# A Minibinder for a Sel1 Repeat Protein

The target, a Sel1 repeat family protein from a gammaproteobacterium: MQLKALLFLSSISYSLWVTAGLTEREKDDFVYDLSLATQGIMVSQFNTGVNYYLGIGIHRDMEKSVYWHQEASKQGHSKAPFNLALIFARGNEVPKDLKLSMNYLDLAAERGNEEALSFLKQIKENQTDDKELLQSLDELCCPQPLLHQKVYEIEK

The starting binder, 64 residues long: MKLTRKERLRLIMKRNIEKFAEGAEKYHKEEGKGLIVDELFLRYFEETGNEDYEEVKEIVEEEE

The site is mostly helical. Target Phe30, Val31, Leu34 and Ile58 form a nonpolar patch, flanked by Glu24, Lys27 and Asp28 at one end and by Tyr52, Lys64, Tyr67, Trp68 and Glu71 at the other. The binder lays its first helix across all three regions.

Every structure and binding effect described here is computed, not measured. Each round changes the binder and compares the result with the working design, the best so far.

## Round 1: L40M+F45L

Binder Leu40 and Phe45, both in the second helix, make no stable contact with the target. The pair of changes is classified as affinity-enhancing in the prediction and enters the working design. Met40 reaches target Thr38, Leu45 stays out of contact, and binder Arg10 picks up target Val31. Methionine's flexible reach may help, as may repacking within the binder; the two changes are not tested separately.

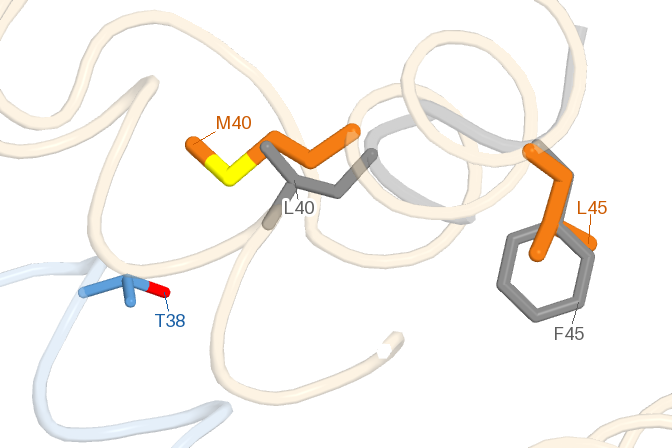
L40M+F45L with target Thr38, showing old side chains in gray, new ones in orange and target residues in blue. The close-ups each come from a single predicted structure, whose polar contacts are dashed; the text counts only contacts that most of the models share.

## Round 2: E18Q+E25R

In the first helix, binder Glu18 grazes target Ile58 and His59, while Glu25 hydrogen-bonds to target Tyr52 and Trp68 and forms a salt bridge with Lys64. Our calculations indicate that E18Q+E25R strongly disfavors complex formation, and it is dropped. No reliable binding arrangement emerges. Arginine would put a long, positive side chain beside target Lys64, a plausible cause, although E18Q may contribute.

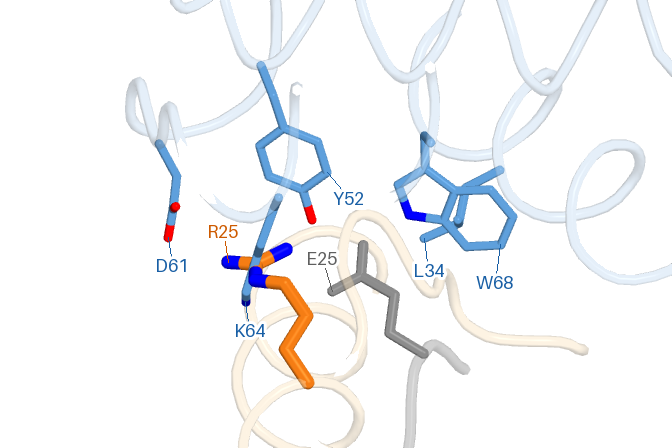
E25R, laid onto the earlier design's pose, with target Tyr52, Lys64 and Trp68.

## Round 3: I17V+F20I

Binder Ile17 rests against target Lys27, Phe30, Val31 and Ile58, and Phe20 covers target Val31 and Leu34. Carrying I17V+F20I, the binder is predicted to interact far more weakly than the working design, which stands. The variant cannot be placed with confidence. Both replacements are smaller, so together they probably leave the nonpolar patch poorly covered.

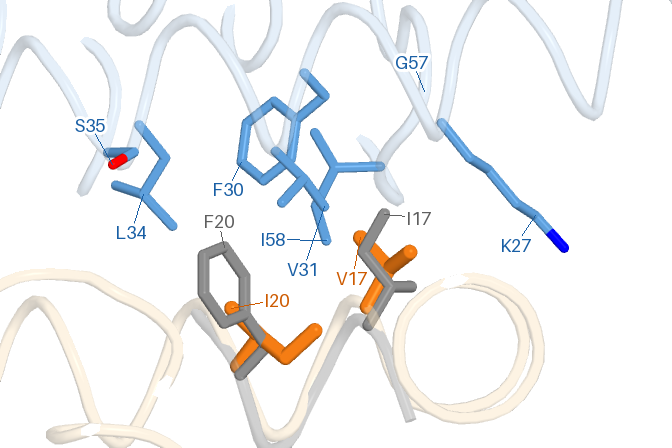
I17V+F20I with target residues including Phe30, Val31, Leu34 and Ile58.

## Round 4: A21P+A24I+N50Q

Binder Ala21 touches target Phe30, and Ala24 touches target Leu34; Asn50, in a binder loop, has no regular partner. In the model, these changes seem to hurt binding severely, and none is kept. The position of the binder becomes uncertain. Proline may disrupt the first helix and isoleucine may crowd the interface, but their effects cannot be separated from each other or from N50Q.

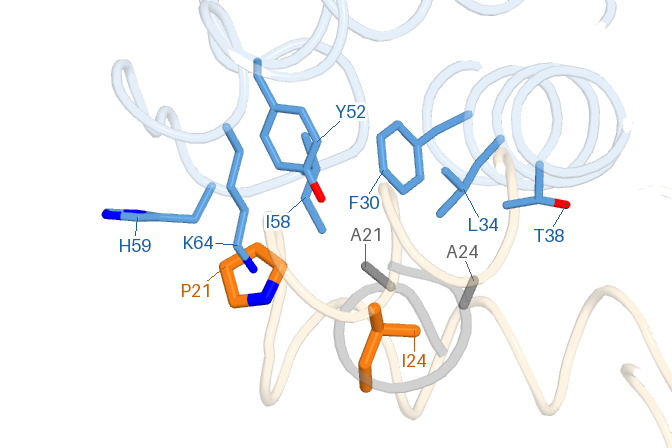
A21P+A24I, laid onto the earlier design's pose, with target residues including Phe30 and Leu34.

## Round 5: I36P

Binder Ile36 lies in the loop between the first two helices and holds no lasting target contact. I36P is classed as a predicted gain in affinity and joins the working design. Pro36 does not engage the target either, so contacts do not explain the result. Proline restricts backbone motion and might steady the loop.

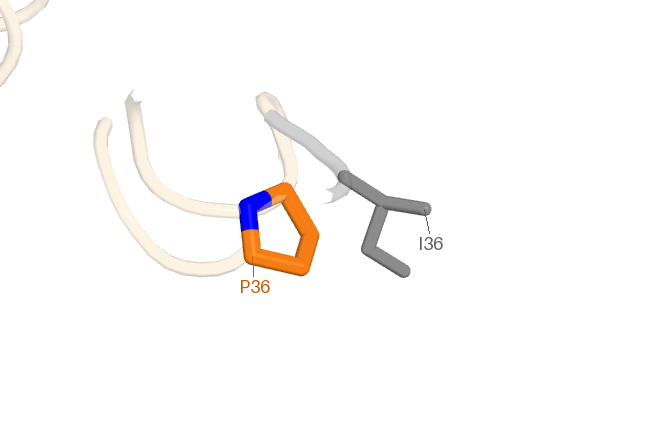
I36P, with no target residue close enough to be drawn.

## Round 6: H28Q

Binder His28, late in the first helix, nestles among target Thr38, Tyr67, Trp68 and Glu71 and hydrogen-bonds to Tyr67. The calculations indicate that H28Q disfavors complex formation, so histidine stays. Gln28 still touches the two aromatic residues but loses the hydrogen bond and the other two partners. A new contact between binder Lys33 and target Gln39 does not compensate. The flat, polar imidazole ring probably fits this niche better than a flexible amide.

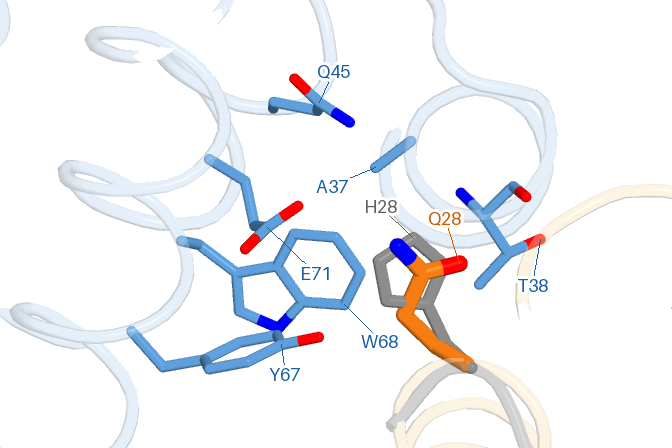
H28Q with target Thr38, Tyr67, Trp68 and Glu71.

## Round 7: D38E

Binder Asp38, in the second helix, has no persistent contact with the target. With D38E, the predicted interaction roughly matches that of the working design, which is left as it is. Glu38 also finds no partner, and lengthening an acidic side chain here appears to matter little.

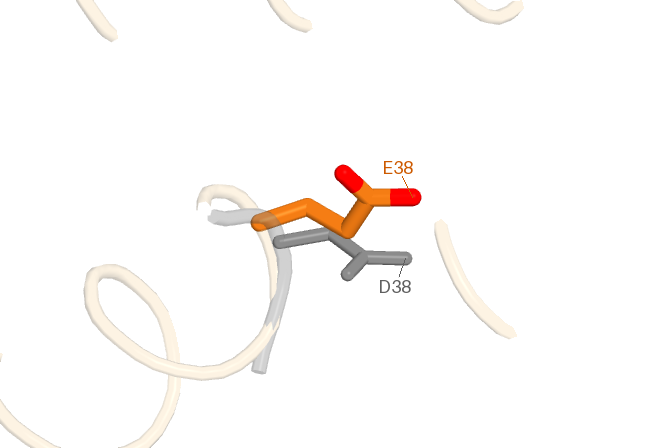
D38E, with no target residue near enough to show.

## Round 8: E18K+H28M

Binder Glu18 leans on target Ile58, and His28 occupies its niche by target Tyr67 and Trp68. This pair seems to hurt computed binding badly and is set aside. The model yields no dependable complex. Methionine lacks histidine's ring and its hydrogen-bonding nitrogens, which would fit round 6, but the charge reversal at binder position 18 could also be responsible.

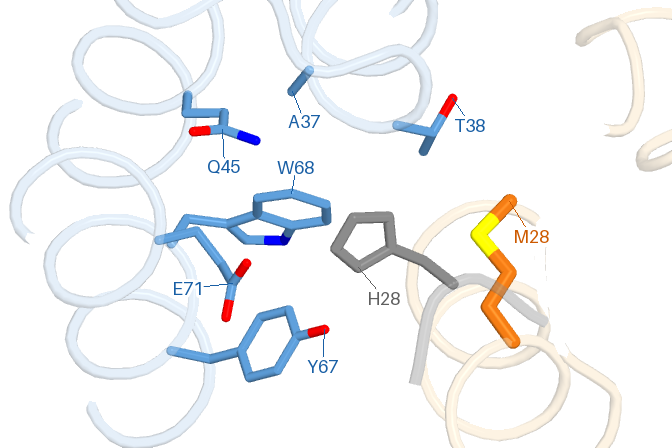
H28M, laid onto the earlier design's pose, with target Thr38, Tyr67, Trp68 and Glu71.

## Round 9: E25I+E31Y+D38E

Binder Glu25 makes its hydrogen bonds to target Tyr52 and Trp68 and its salt bridge to Lys64. Binder Glu31, at the end of the first helix, and Asp38 have no stable partners. The combination is predicted to be affinity-enhancing, and all three changes are carried forward.

Ile25 trades the polar bonds for nonpolar contact with target Lys64, Tyr67 and Trp68, while Tyr31 and Glu38 remain unengaged. Binder Phe20 gains target Ser35 and binder Lys33 gains target Gln39; binder His28 packs less against target Tyr67 but keeps the hydrogen bond. Isoleucine may suit the aromatic rings and spare the cost of stripping water from a carboxylate. D38E alone made little difference, but E31Y could share the credit.

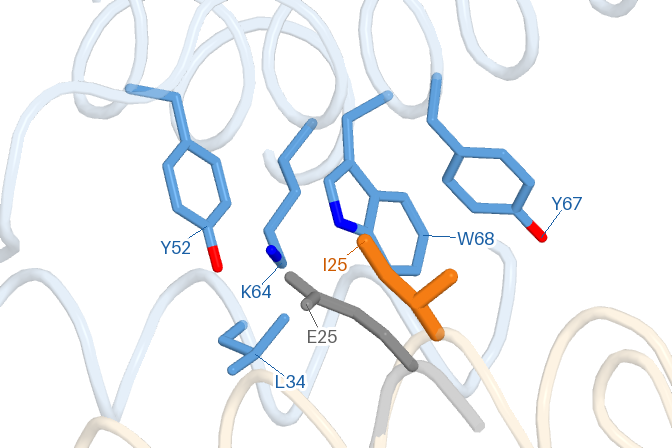
E25I with target Tyr52, Lys64, Tyr67 and Trp68.

## Round 10: A21L

Binder Ala21 presents its methyl group to target Phe30. Our calculations indicate that A21L greatly disfavors complex formation, and alanine is retained. No trustworthy arrangement is found. Leucine is nonpolar and comfortable in helices, so size is the likely problem: the helix seems to pass too close to the target to admit it.

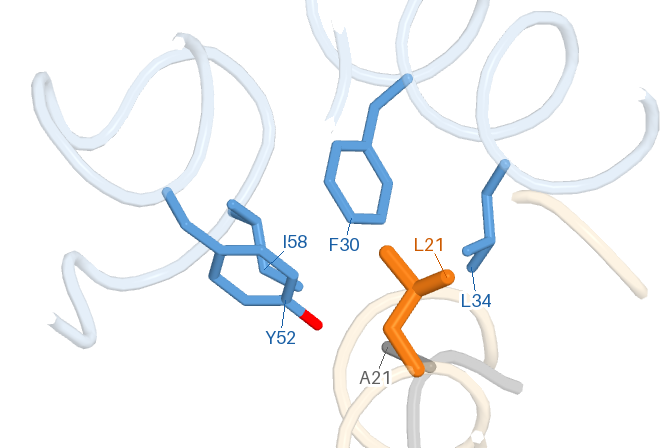
A21L, laid onto the earlier design's pose, with target Phe30, Leu34, Tyr52 and Ile58.

## Round 11: M13A+K14E+G32S

Binder Met13 touches target Val31, Lys14 forms salt bridges with target Glu24 and Asp28, and Gly32, in the loop, skims target Thr38. Carrying these changes, the binder forms a much weaker predicted interaction, and the working design stands. Ala13 still reaches Val31, Ser32 has no stable partner, and Glu14 faces two like charges. Binder Arg10 shifts from target Val31 to Asp28, and the contacts with target Ser35 and Gln39 disappear. Repulsion is the clearest suspect, though it is not isolated.

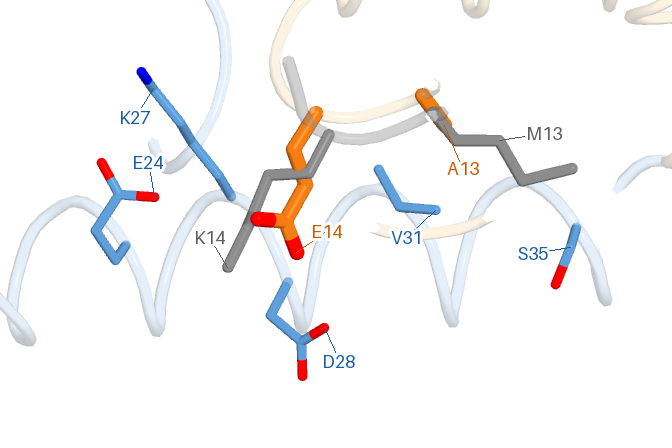
M13A+K14E with target residues including Glu24, Asp28 and Val31.

## Round 12: L35I

Binder Leu35, in the loop, only brushes target Gln39. L35I seems not to matter for predicted binding and is not adopted. Ile35 makes the same glancing contact, and binder Val37 now touches target Thr38. This peripheral position apparently accepts either isomer.

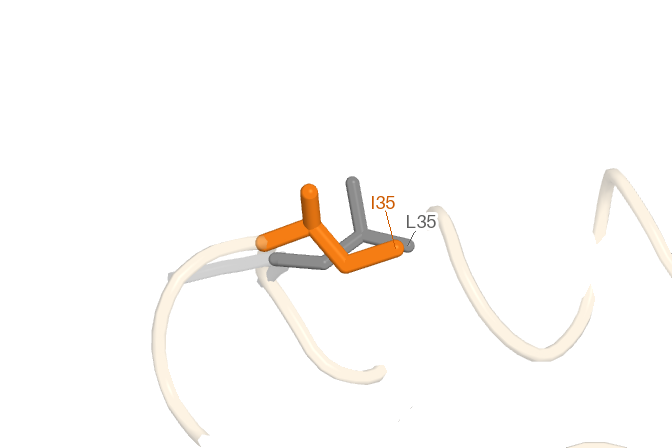
L35I, with no target residue within drawing distance.

## Round 13: K14A+I17V

Binder Lys14 bridges target Glu24 and Asp28, and Ile17 sits on the nonpolar patch. The pair is classified as affinity-reducing in the model and is discarded. Ala14 keeps only target Lys27, and Val17 loses target Val31. Binder Arg10 again leaves Val31 to pair with Asp28, while binder Glu18 bonds to the backbone of target His59 and binder Val37 meets target Gln39. These gains apparently cannot offset the lost salt bridges and packing. Since the binder still docks with Val17, the collapse in round 3 probably involves F20I.

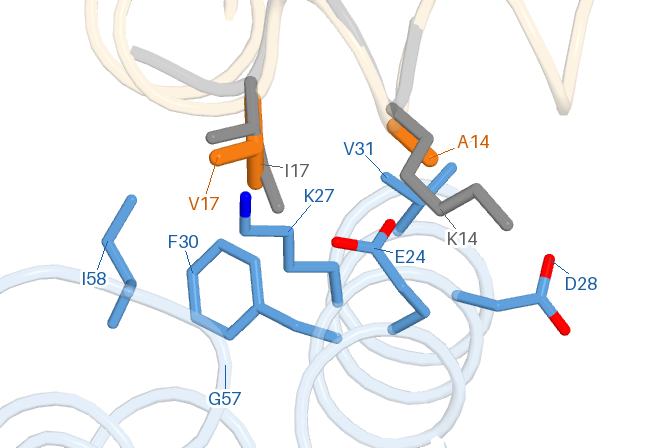
K14A+I17V with target residues including Glu24, Lys27, Asp28 and Val31.

## Round 14: K33I

Binder Lys33 lies against target Gln39 from the loop. The calculations find K33I about neutral toward complex formation, so lysine remains. Ile33 preserves the contact, suggesting that it needs only a stretch of hydrocarbon and no charge.

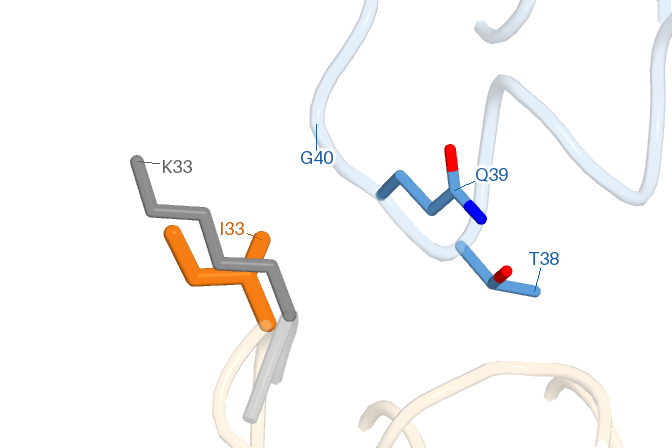
K33I with target Thr38, Gln39 and Gly40.

## Round 15: E18D

Binder Glu18 rests on target Ile58. With E18D, the modelled interaction is about as strong as that of the working design, which keeps glutamate. The shorter Asp18 scarcely reaches Ile58, so that contact probably contributes little. The negative charge is preserved, leaving its importance unresolved.

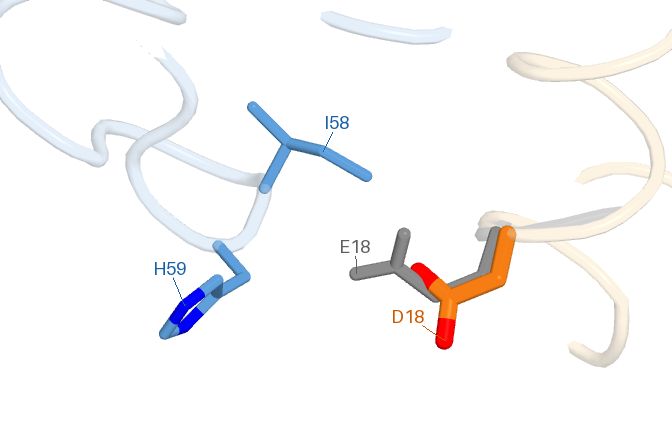
E18D with target Ile58 and His59.

## Round 16: M13Y+L35N

Binder Met13 contacts target Val31, and Leu35 lightly meets target Gln39. In the prediction, this pair seems to hurt binding greatly, and neither change is kept. Tyr13 still touches Val31, but Asn35 has no stable contact and binder Lys33 loses target Gln39. Such modest differences hardly explain so large a drop. Tyrosine may fit awkwardly, or a polar residue at position 35 may unsettle the binder's loop.

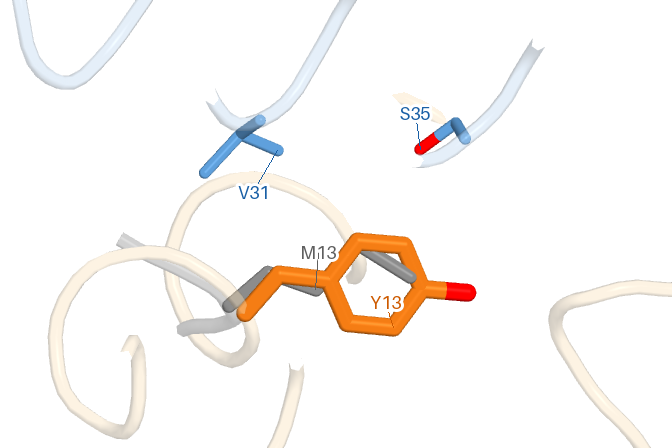
M13Y with target Val31 and Ser35.

## Round 17: I17E+H28Y

Binder Ile17 contacts target Lys27, Phe30, Val31 and Ile58, while His28 hydrogen-bonds to target Tyr67 beside Thr38, Trp68 and Glu71. The pair is predicted to be strongly affinity-reducing and is dropped. Glu17 retains only Phe30 and Ile58. Tyr28 fills the niche but hydrogen-bonds to target Gln45 instead of Tyr67. Binder Lys14 loses its salt bridge to target Asp28, which binder Arg10 takes up on leaving Val31. A charge on the nonpolar patch is the likelier culprit, although tyrosine is not tested alone.

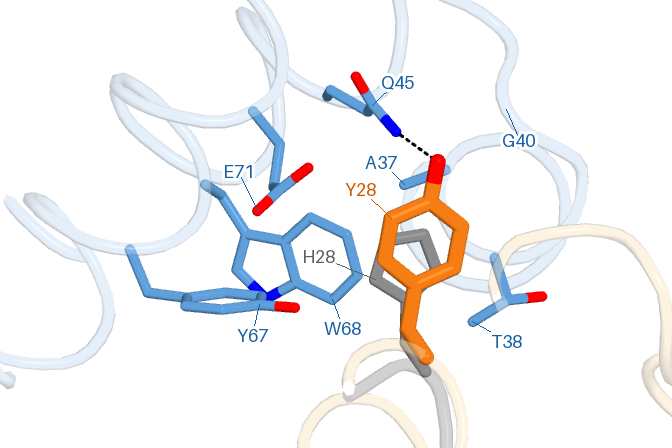
H28Y with target residues including Gln45, Tyr67, Trp68 and Glu71.

## The final design and what the target favors

The best design comes from round 9 and carries E25I+E31Y+I36P+D38E+L40M+F45L. It is predicted to bind far better than the starting binder, with a confidently modelled interface.

Final sequence: MKLTRKERLRLIMKRNIEKFAEGAIKYHKEYGKGLPVEEMFLRYLEETGNEDYEEVKEIVEEEE

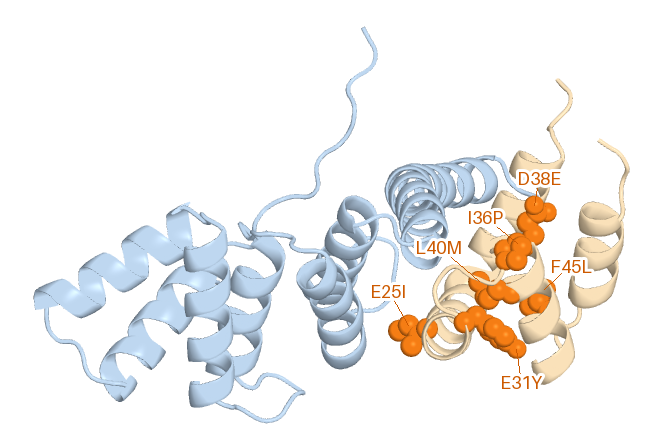
The final complex, with the target in pale blue, the binder in pale orange and side chains that differ from the start as orange spheres.

The predictions favor a binder whose first helix matches each region of the site. At the acidic end, they favor a positive residue, Lys14, facing target Glu24 and Asp28. In the middle, they favor nonpolar Met13, Ile17 and Phe20 over the patch around target Val31, with small alanines at binder positions 21 and 24 against target Phe30 and Leu34. At the aromatic end, binder His28 offers a ring and a hydrogen bond to target Tyr67, and the best design places nonpolar Ile25 against target Tyr67 and Trp68.

Binder positions 18, 33, 35 and 38 tolerate the single substitutions tried, and proline at loop position 36 is favored without a target contact. The clearest things to avoid are bulk at position 21 and glutamine at 28. Combined changes also caution against an acid at 14 or 17, smaller side chains at 14, 17 or 20, arginine at 25 and proline within the first helix.